Scientist: A tyrosine sits on a helix of our target, the bacterial toxin HicA, and we have a helical minibinder to try against it.

The target sequence is: MKEITEDIAMLQQRIASIKFNELVRICDRWFGNPRINGGSHRVYAMPWPGDPRVNIQQGRGNTAKAYQVKQVIDALSRLEGQHGSA

The starting binder is: LLEEFREGIEGLYERIAELREALAELGILEEFEDDFADNRKVLEEMERIIERIKKASGEERDKLIDQFIFLLGAVANDLRTIAKWIADKRAALQ

Co-folded model of the target and the binder:
Amino acid sequence: MKEITEDIAMLQQRIASIKFNELVRICDRWFGNPRINGGSHRVYAMPWPGDPRVNIQQGRGNTAKAYQVKQVIDALSRLEGQHGSA
Amino acid sequence: LLEEFREGIEGLYERIAELREALAELGILEEFEDDFADNRKVLEEMERIIERIKKASGEERDKLIDQFIFLLGAVANDLRTIAKWIADKRAALQ
Repeated sequence: MKEITEDIAMLQQRIASIKFNELVRICDRWFGNPRINGGSHRVYAMPWPGDPRVNIQQGRGNTAKAYQVKQVIDALSRLEGQHGSA
Repeated sequence: LLEEFREGIEGLYERIAELREALAELGILEEFEDDFADNRKVLEEMERIIERIKKASGEERDKLIDQFIFLLGAVANDLRTIAKWIADKRAALQ
């Protein structure tokens, strides 16, 4: 988990500039294997109940969608806060 | 089953229309038009999946139903995230 804080900070700094494949690497690192069906949707299950899935889609020209980057930041922040002794 | 799937698609189209109106009122709709275009393409694929389900049987039918449910959830989640963005933007303007 020690790199999760660094990834959060990097995403916050680069919301408008991060490329989709960079976002994918971060999501795969922290959220595990996504389900990839129906074109470009990558859907990650979260370890908490309810409707908190993380969904990312490739934008035009390998761009990431800013509102989805924010969703990833929020999910990483929640994951960082929930990490600890179980 | 297929009637519920069709109602799900119609509900998502209605949700998109609502969100587009909200974004237009905020003056930021243009920033999301590509996103809505992507979601509409997925909804169109879901309509085609319904037609394929009608003609399929056995394992093929089960896989198509699973794919439909997955896509329904993916679009719904994306629209919910956009709705959250709108709510945050409105709060900032208060």

Colleague: However plausible they seem, all structures and binding effects here are computed, not measured.

Scientist: The first round makes two binder substitutions, D38S in helix 2 and T81A in helix 3. The start has no reliable bound arrangement, so the old contacts are unknown. Where does the variant land relative to it?

Colleague: Above it in predicted binding, so it becomes the reference, the design we build on until another beats it. Ala81 rests against target Tyr67, and Ser38 grazes target Gly39, His41 and Gln57. Shedding charge and bulk may let the helices settle closer.

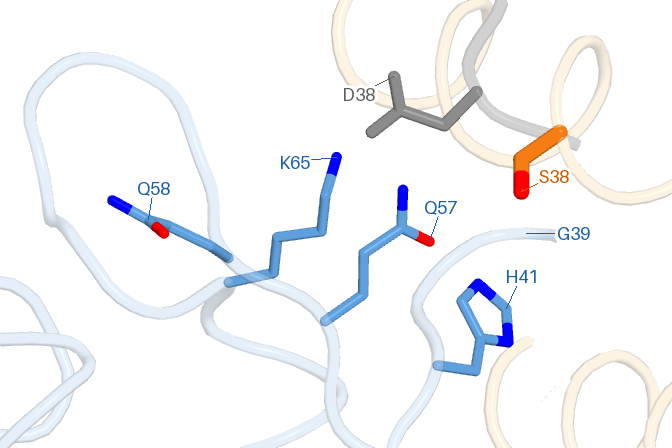
D38S near target Gly39, His41 and Gln57, with the old side chain gray, the new orange and target residues blue. Only one of the repeated predictions is pictured each time, with dashes for its possible hydrogen bonds; the text follows the consensus of the predictions, so the two can differ.

Scientist: Asn39 brushes target His41, and Ile82 leans on target Tyr67. How do N39D and I82G look for binding?

Colleague: Very poor; predicted binding deteriorates sharply. No dependable complex emerges. Glycine probably costs both ring packing and helix stability, though the added charge may contribute.

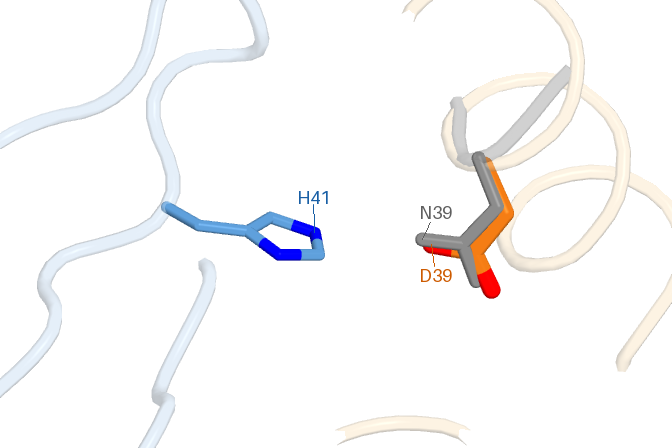
N39D overlaid on the earlier pose, beside target His41.

Scientist: Asp78 touches target His41 and hydrogen-bonds to target Tyr67, which Ile82 also contacts. Do D78E and I82L weaken or strengthen the grip?

Colleague: Neither; the modelled grip is essentially unchanged, and the reference stays. Glu78 hydrogen-bonds to target His41, Gln57 and Tyr67, and Leu82 keeps the ring contact. Binder Asn77 and Ala81 lose contacts, perhaps cancelling the gains.

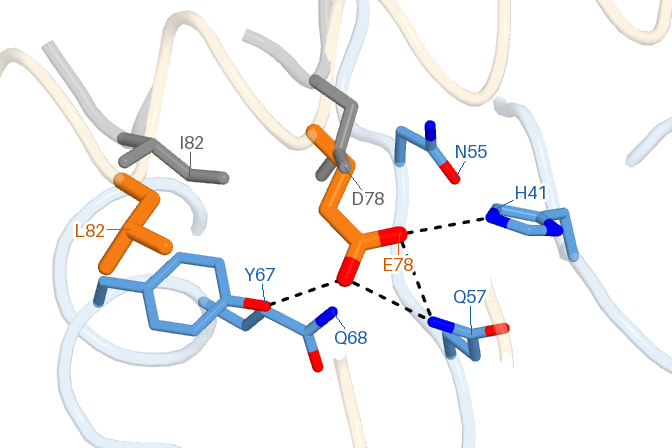
D78E and I82L with target His41, Gln57 and Tyr67.

Scientist: Phe70 lies across target Arg35, Asn37 and Val43, while Gly73 just reaches target Arg53. Do F70A and G73V do anything to binding?

Colleague: Yes, they are predicted to weaken it. The binder's placement becomes uncertain. Alanine likely leaves the ring's patch uncovered, and valine may crowd a close approach.

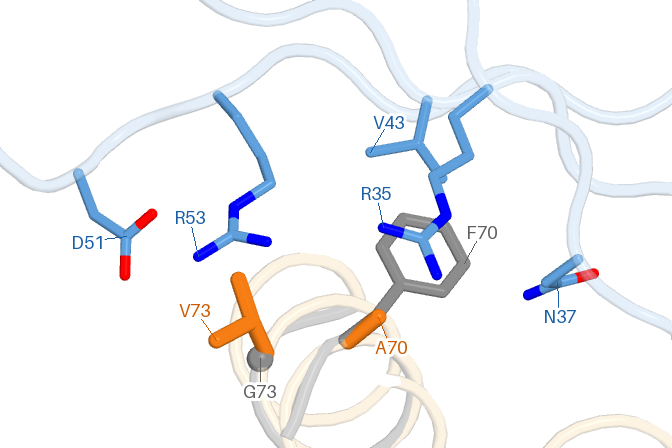
F70A and G73V overlaid on the earlier pose, with target Arg35, Val43 and Arg53.

Scientist: Asn77 lies against target Arg53, hydrogen-bonding to its backbone and to target Asn55 and Gln71. Ile82 meets target Tyr67. What's the outcome of N77D with I82S?

Colleague: A large reduction in expected binding, with no convincing docked position. Aspartate lacks the amide's hydrogen-bond donor, and serine offers little nonpolar surface, so either could be responsible.

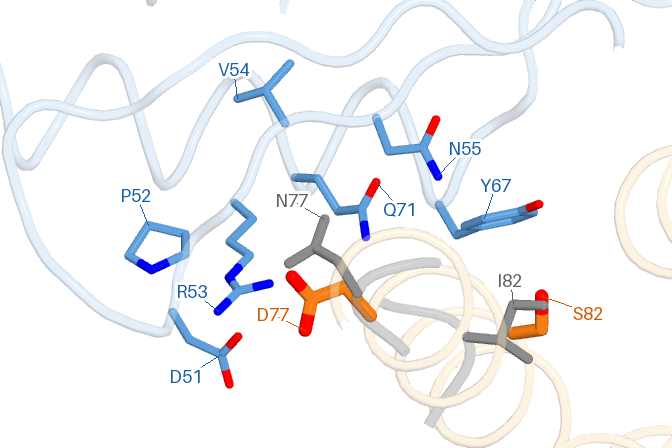
N77D and I82S with target Arg53, Asn55, Tyr67 and Gln71.

Scientist: Ser38 skims target Gly39, His41 and Gln57; Phe70 covers target Arg35, Asn37 and Val43. Where does S38P with F70G land?

Colleague: Far below the reference in predicted binding. Its contacts can't be assigned. Proline and glycine both tend to disrupt helices, which may compound the loss of the ring.

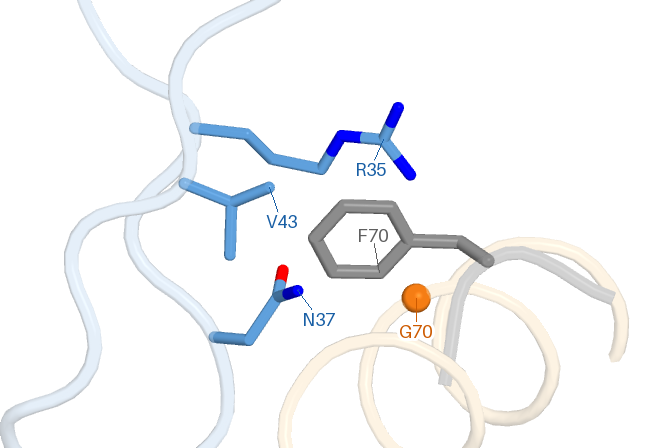
F70G with target Arg35, Asn37 and Val43.

Scientist: Asp78 engages target His41 and Tyr67, and Asp88 forms a salt bridge with target Lys70. How do D78T and D88E look?

Colleague: Unremarkable, with computed binding about the same, so neither is kept. Thr78 hydrogen-bonds to target Asn55 while binder Asn77 loses that partner, and Glu88 preserves the bridge. This polar region seems able to trade partners.

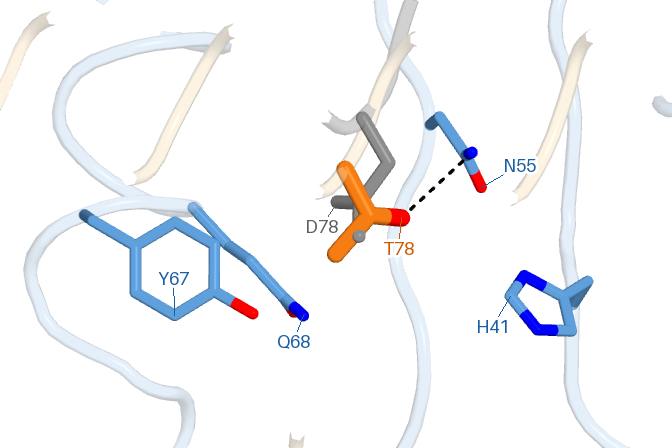
D78T with target His41, Asn55 and Tyr67.

Scientist: Asp66 pairs with target Arg35, and Ile82 still touches target Tyr67. Do D66E and I82M loosen or tighten the grip?

Colleague: They tighten the predicted grip, giving a new reference. Both keep their partners, and binder Asp78 gains contacts with target Asn55 and Gln68, although Trp85 leaves target Ala66. Longer, flexible side chains may allow a more comfortable fit.

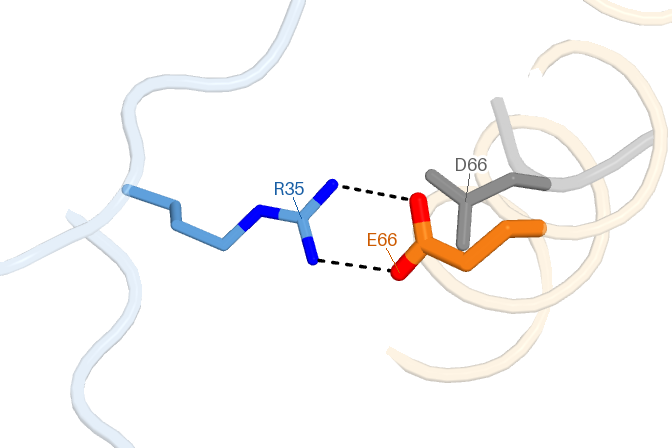
D66E beside target Arg35.

Scientist: Phe70 spans target Arg35, Asn37 and Val43, with Leu71 also against that asparagine. Do F70V and L71E affect binding at all?

Colleague: Yes, modelled binding weakens. Val70 only grazes target Arg35, and Glu71 hardly reaches target Asn37. Binder Glu66 and Gln67 lose their bonds to the arginine, suggesting that nearby packing helps position it.

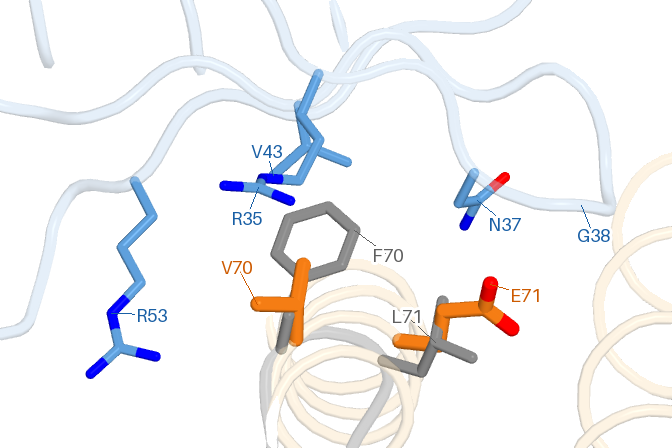
F70V and L71E with target Arg35, Asn37 and Val43.

Scientist: Phe32 sits against target Tyr67, and Phe70 on its usual patch. What comes of F32Y with F70Y?

Colleague: A reduction in predicted binding. Tyr32 keeps its partner and adds target Lys65, but Tyr70 misses target Asn37, and binder Ala81 slips off target Tyr67. Even an added hydroxyl may disturb the fit, though which one matters is unclear.

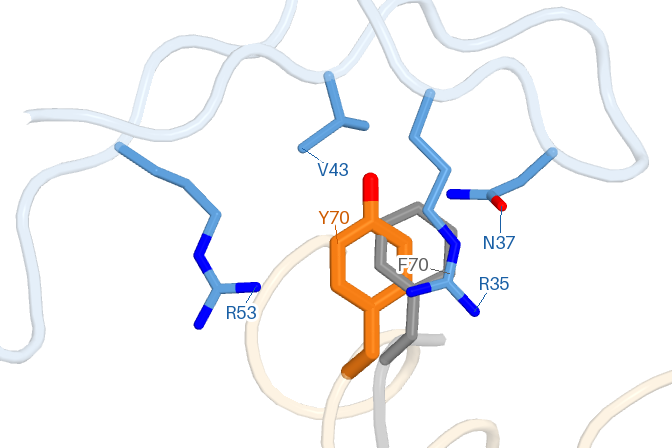
F70Y with target Arg35, Asn37 and Val43.

Scientist: Asp34 bridges to target Lys65, Leu71 contacts target Asn37, and Asp88 now has no lasting partner. Where do D34L, L71A and D88N put us?

Colleague: Below the reference for expected binding. Leu34 merely brushes target Gln58 and Arg60, while Ala71 and Asn88 hold nothing steadily. The lost salt bridge and packing probably outweigh gains elsewhere.

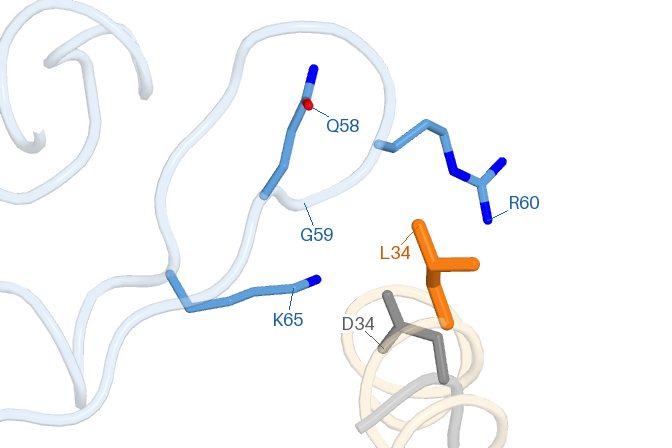
D34L with target Gln58, Arg60 and Lys65.

Scientist: Asp35 hydrogen-bonds to target His41 and Tyr67 and touches its Lys65. Ala74 meets target Val43, with a backbone hydrogen bond to target Asn55. Lys84 lacks a steady partner. How do D35S, A74T and K84R look?

Colleague: Promising: predicted binding improves, and all three enter the reference. Ser35 hydrogen-bonds to target Lys65 and Tyr67, Thr74 nestles against target His41 and Val43, and Arg84 forms a salt bridge with target Asp74. Fuller packing and the charge pair may both help, but their shares can't be separated.

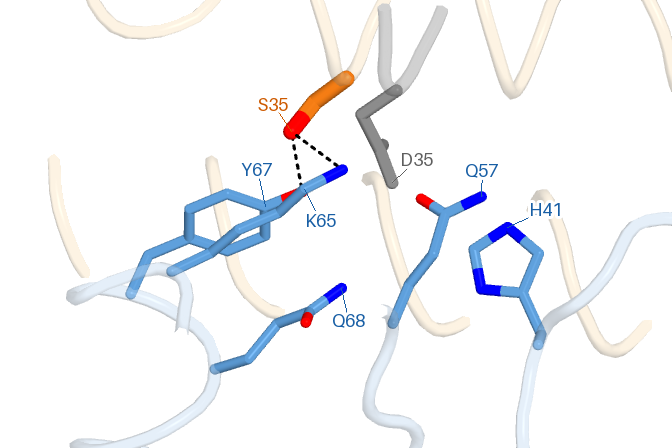
D35S with target His41, Lys65 and Tyr67.

Scientist: With Ser35 bonded to target Lys65 and Tyr67, and Glu66 to target Arg35, do S35W and E66A weaken or strengthen the hold?

Colleague: They greatly weaken the computed hold. No trustworthy binding geometry remains. Tryptophan is probably too bulky for serine's niche, and alanine cannot make the salt bridge.

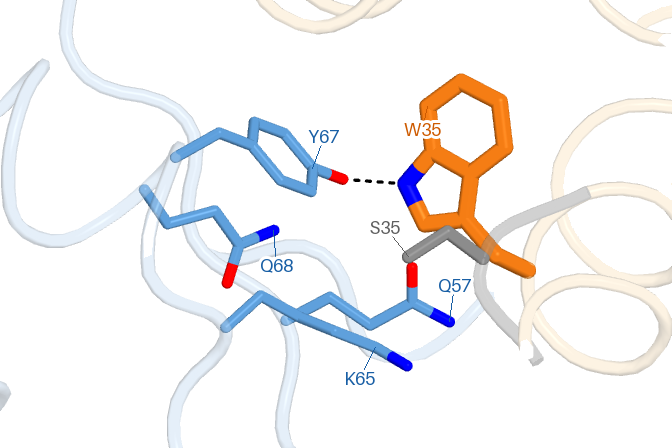
S35W with target Gln57, Lys65 and Tyr67.

Scientist: Glu66 pairs with target Arg35, while Leu71 and Asp88 lightly touch target Asn37 and Lys70, respectively. Do E66Y, L71A and D88A change anything?

Colleague: Yes, they weaken predicted binding. Tyr66 lies against the arginine and hydrogen-bonds to it, Ala71 still skims the asparagine, and Ala88 disengages. A neutral hydrogen bond may be a poor replacement for a charge pair.

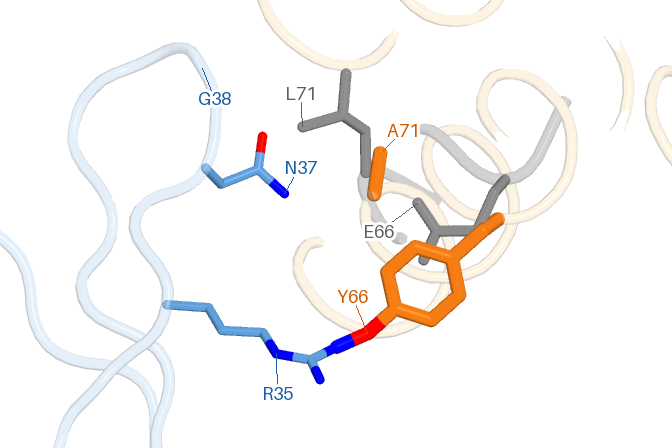
E66Y and L71A with target Arg35 and Asn37.

Scientist: Phe32 and Ala81 press on target Tyr67, the alanine also on target Gln71, and Leu71 grazes target Asn37. What's the outcome of F32K, L71T and A81E?

Colleague: A steep fall in modelled binding, leaving no credible placement. Putting charges into the snug packing around the target tyrosine is a likely cause.

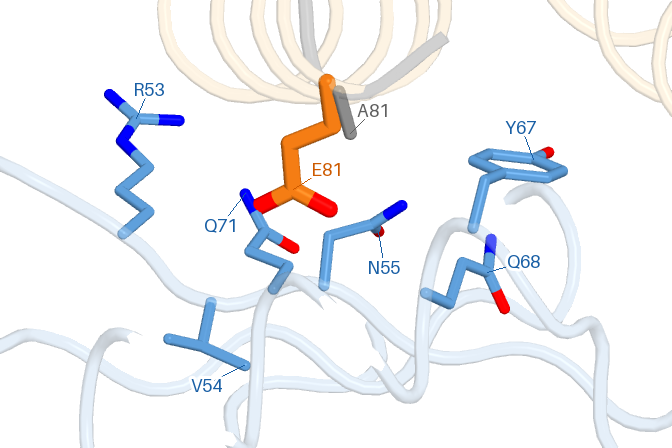
A81E overlaid on the earlier pose, with target Tyr67 and Gln71.

Scientist: Neither Glu45 nor Leu79 contacts the target consistently. Where does E45R with L79H land?

Colleague: Above the reference in predicted binding, so both are kept. Arg45 just reaches target Gly38, and His79 has no stable partner. Elsewhere, binder Asn39 and Asn77 gain hydrogen bonds to target His41 and Asn55, respectively, and Trp85 meets target Ile15. The substituted residues' own contacts don't explain the gain.

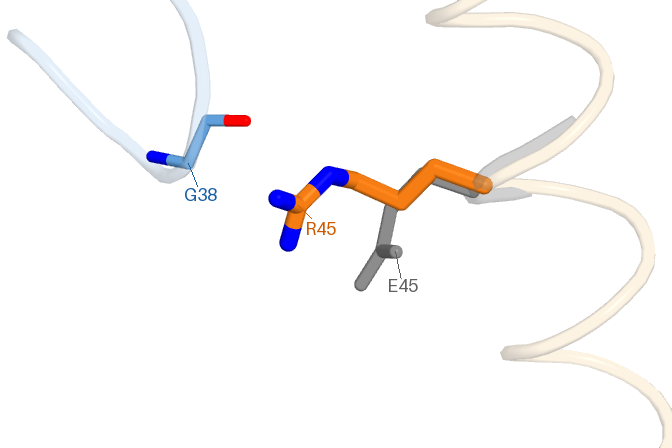
E45R beside target Gly38.

Scientist: Asn39 now bonds to target His41, and Glu66 still bridges to target Arg35. Do N39S and E66R weaken or strengthen the grip?

Colleague: They weaken the expected grip. Neither new residue keeps a steady target contact. Serine may be too short, and Arg66 probably repels the target arginine.

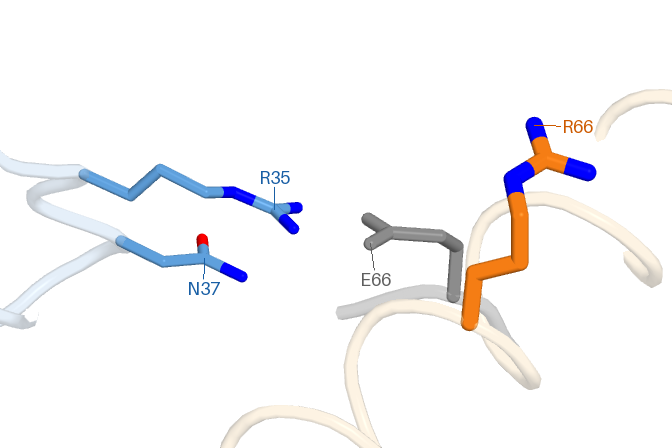
E66R with target Arg35 and Asn37.

Scientist: Which design is best overall?

Colleague: The reference carrying D35S, D38S, E45R, D66E, A74T, L79H, T81A, I82M and K84R. It is predicted to bind far better than the start, with a confidently modelled interface.

Its sequence is: LLEEFREGIEGLYERIAELREALAELGILEEFEDSFASNRKVLERMERIIERIKKASGEERDKLIEQFIFLLGTVANDHRAMARWIADKRAALQ

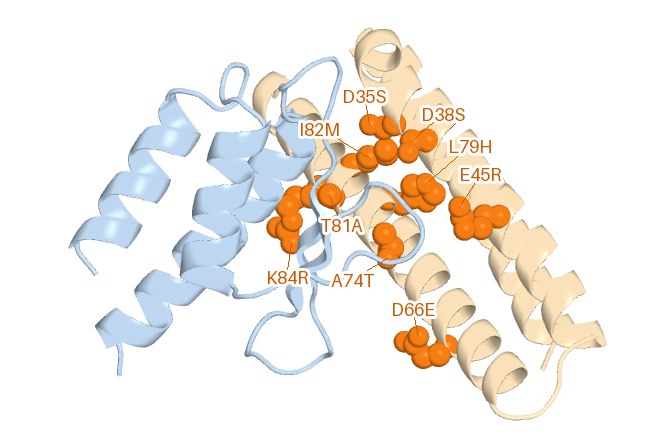
The final complex, with the target pale blue, the binder pale orange and side chains that differ from the start as orange spheres.

Scientist: What does HicA want from a binder?

Colleague: The predictions favor surrounding target Tyr67 with nonpolar side chains: binder Phe32, Trp85, a small Ala81 and a sizeable residue such as Met82. Binder Ser35 and Asp78 add hydrogen bonds to that tyrosine, though position 78 appears to tolerate glutamate or threonine. Around target Val43, they favor binder Phe70 and Thr74.

They also favor compact polar residues: Ser38 for target Gln57, Asn39 for target His41, and Asn77 for target Arg53, Asn55 and Gln71. Complementary charges complete the interface, with Asp34 facing target Arg60, Glu66 facing target Arg35, and Arg84 facing target Asp74.

Since substitutions always come in groups, single-position preferences are inferences. Still, the predictions argue against replacing binder Phe70, removing the acid at 66, shrinking 82, adding bulk at 35, placing proline at 38, or introducing charge at 32, 77 or 81.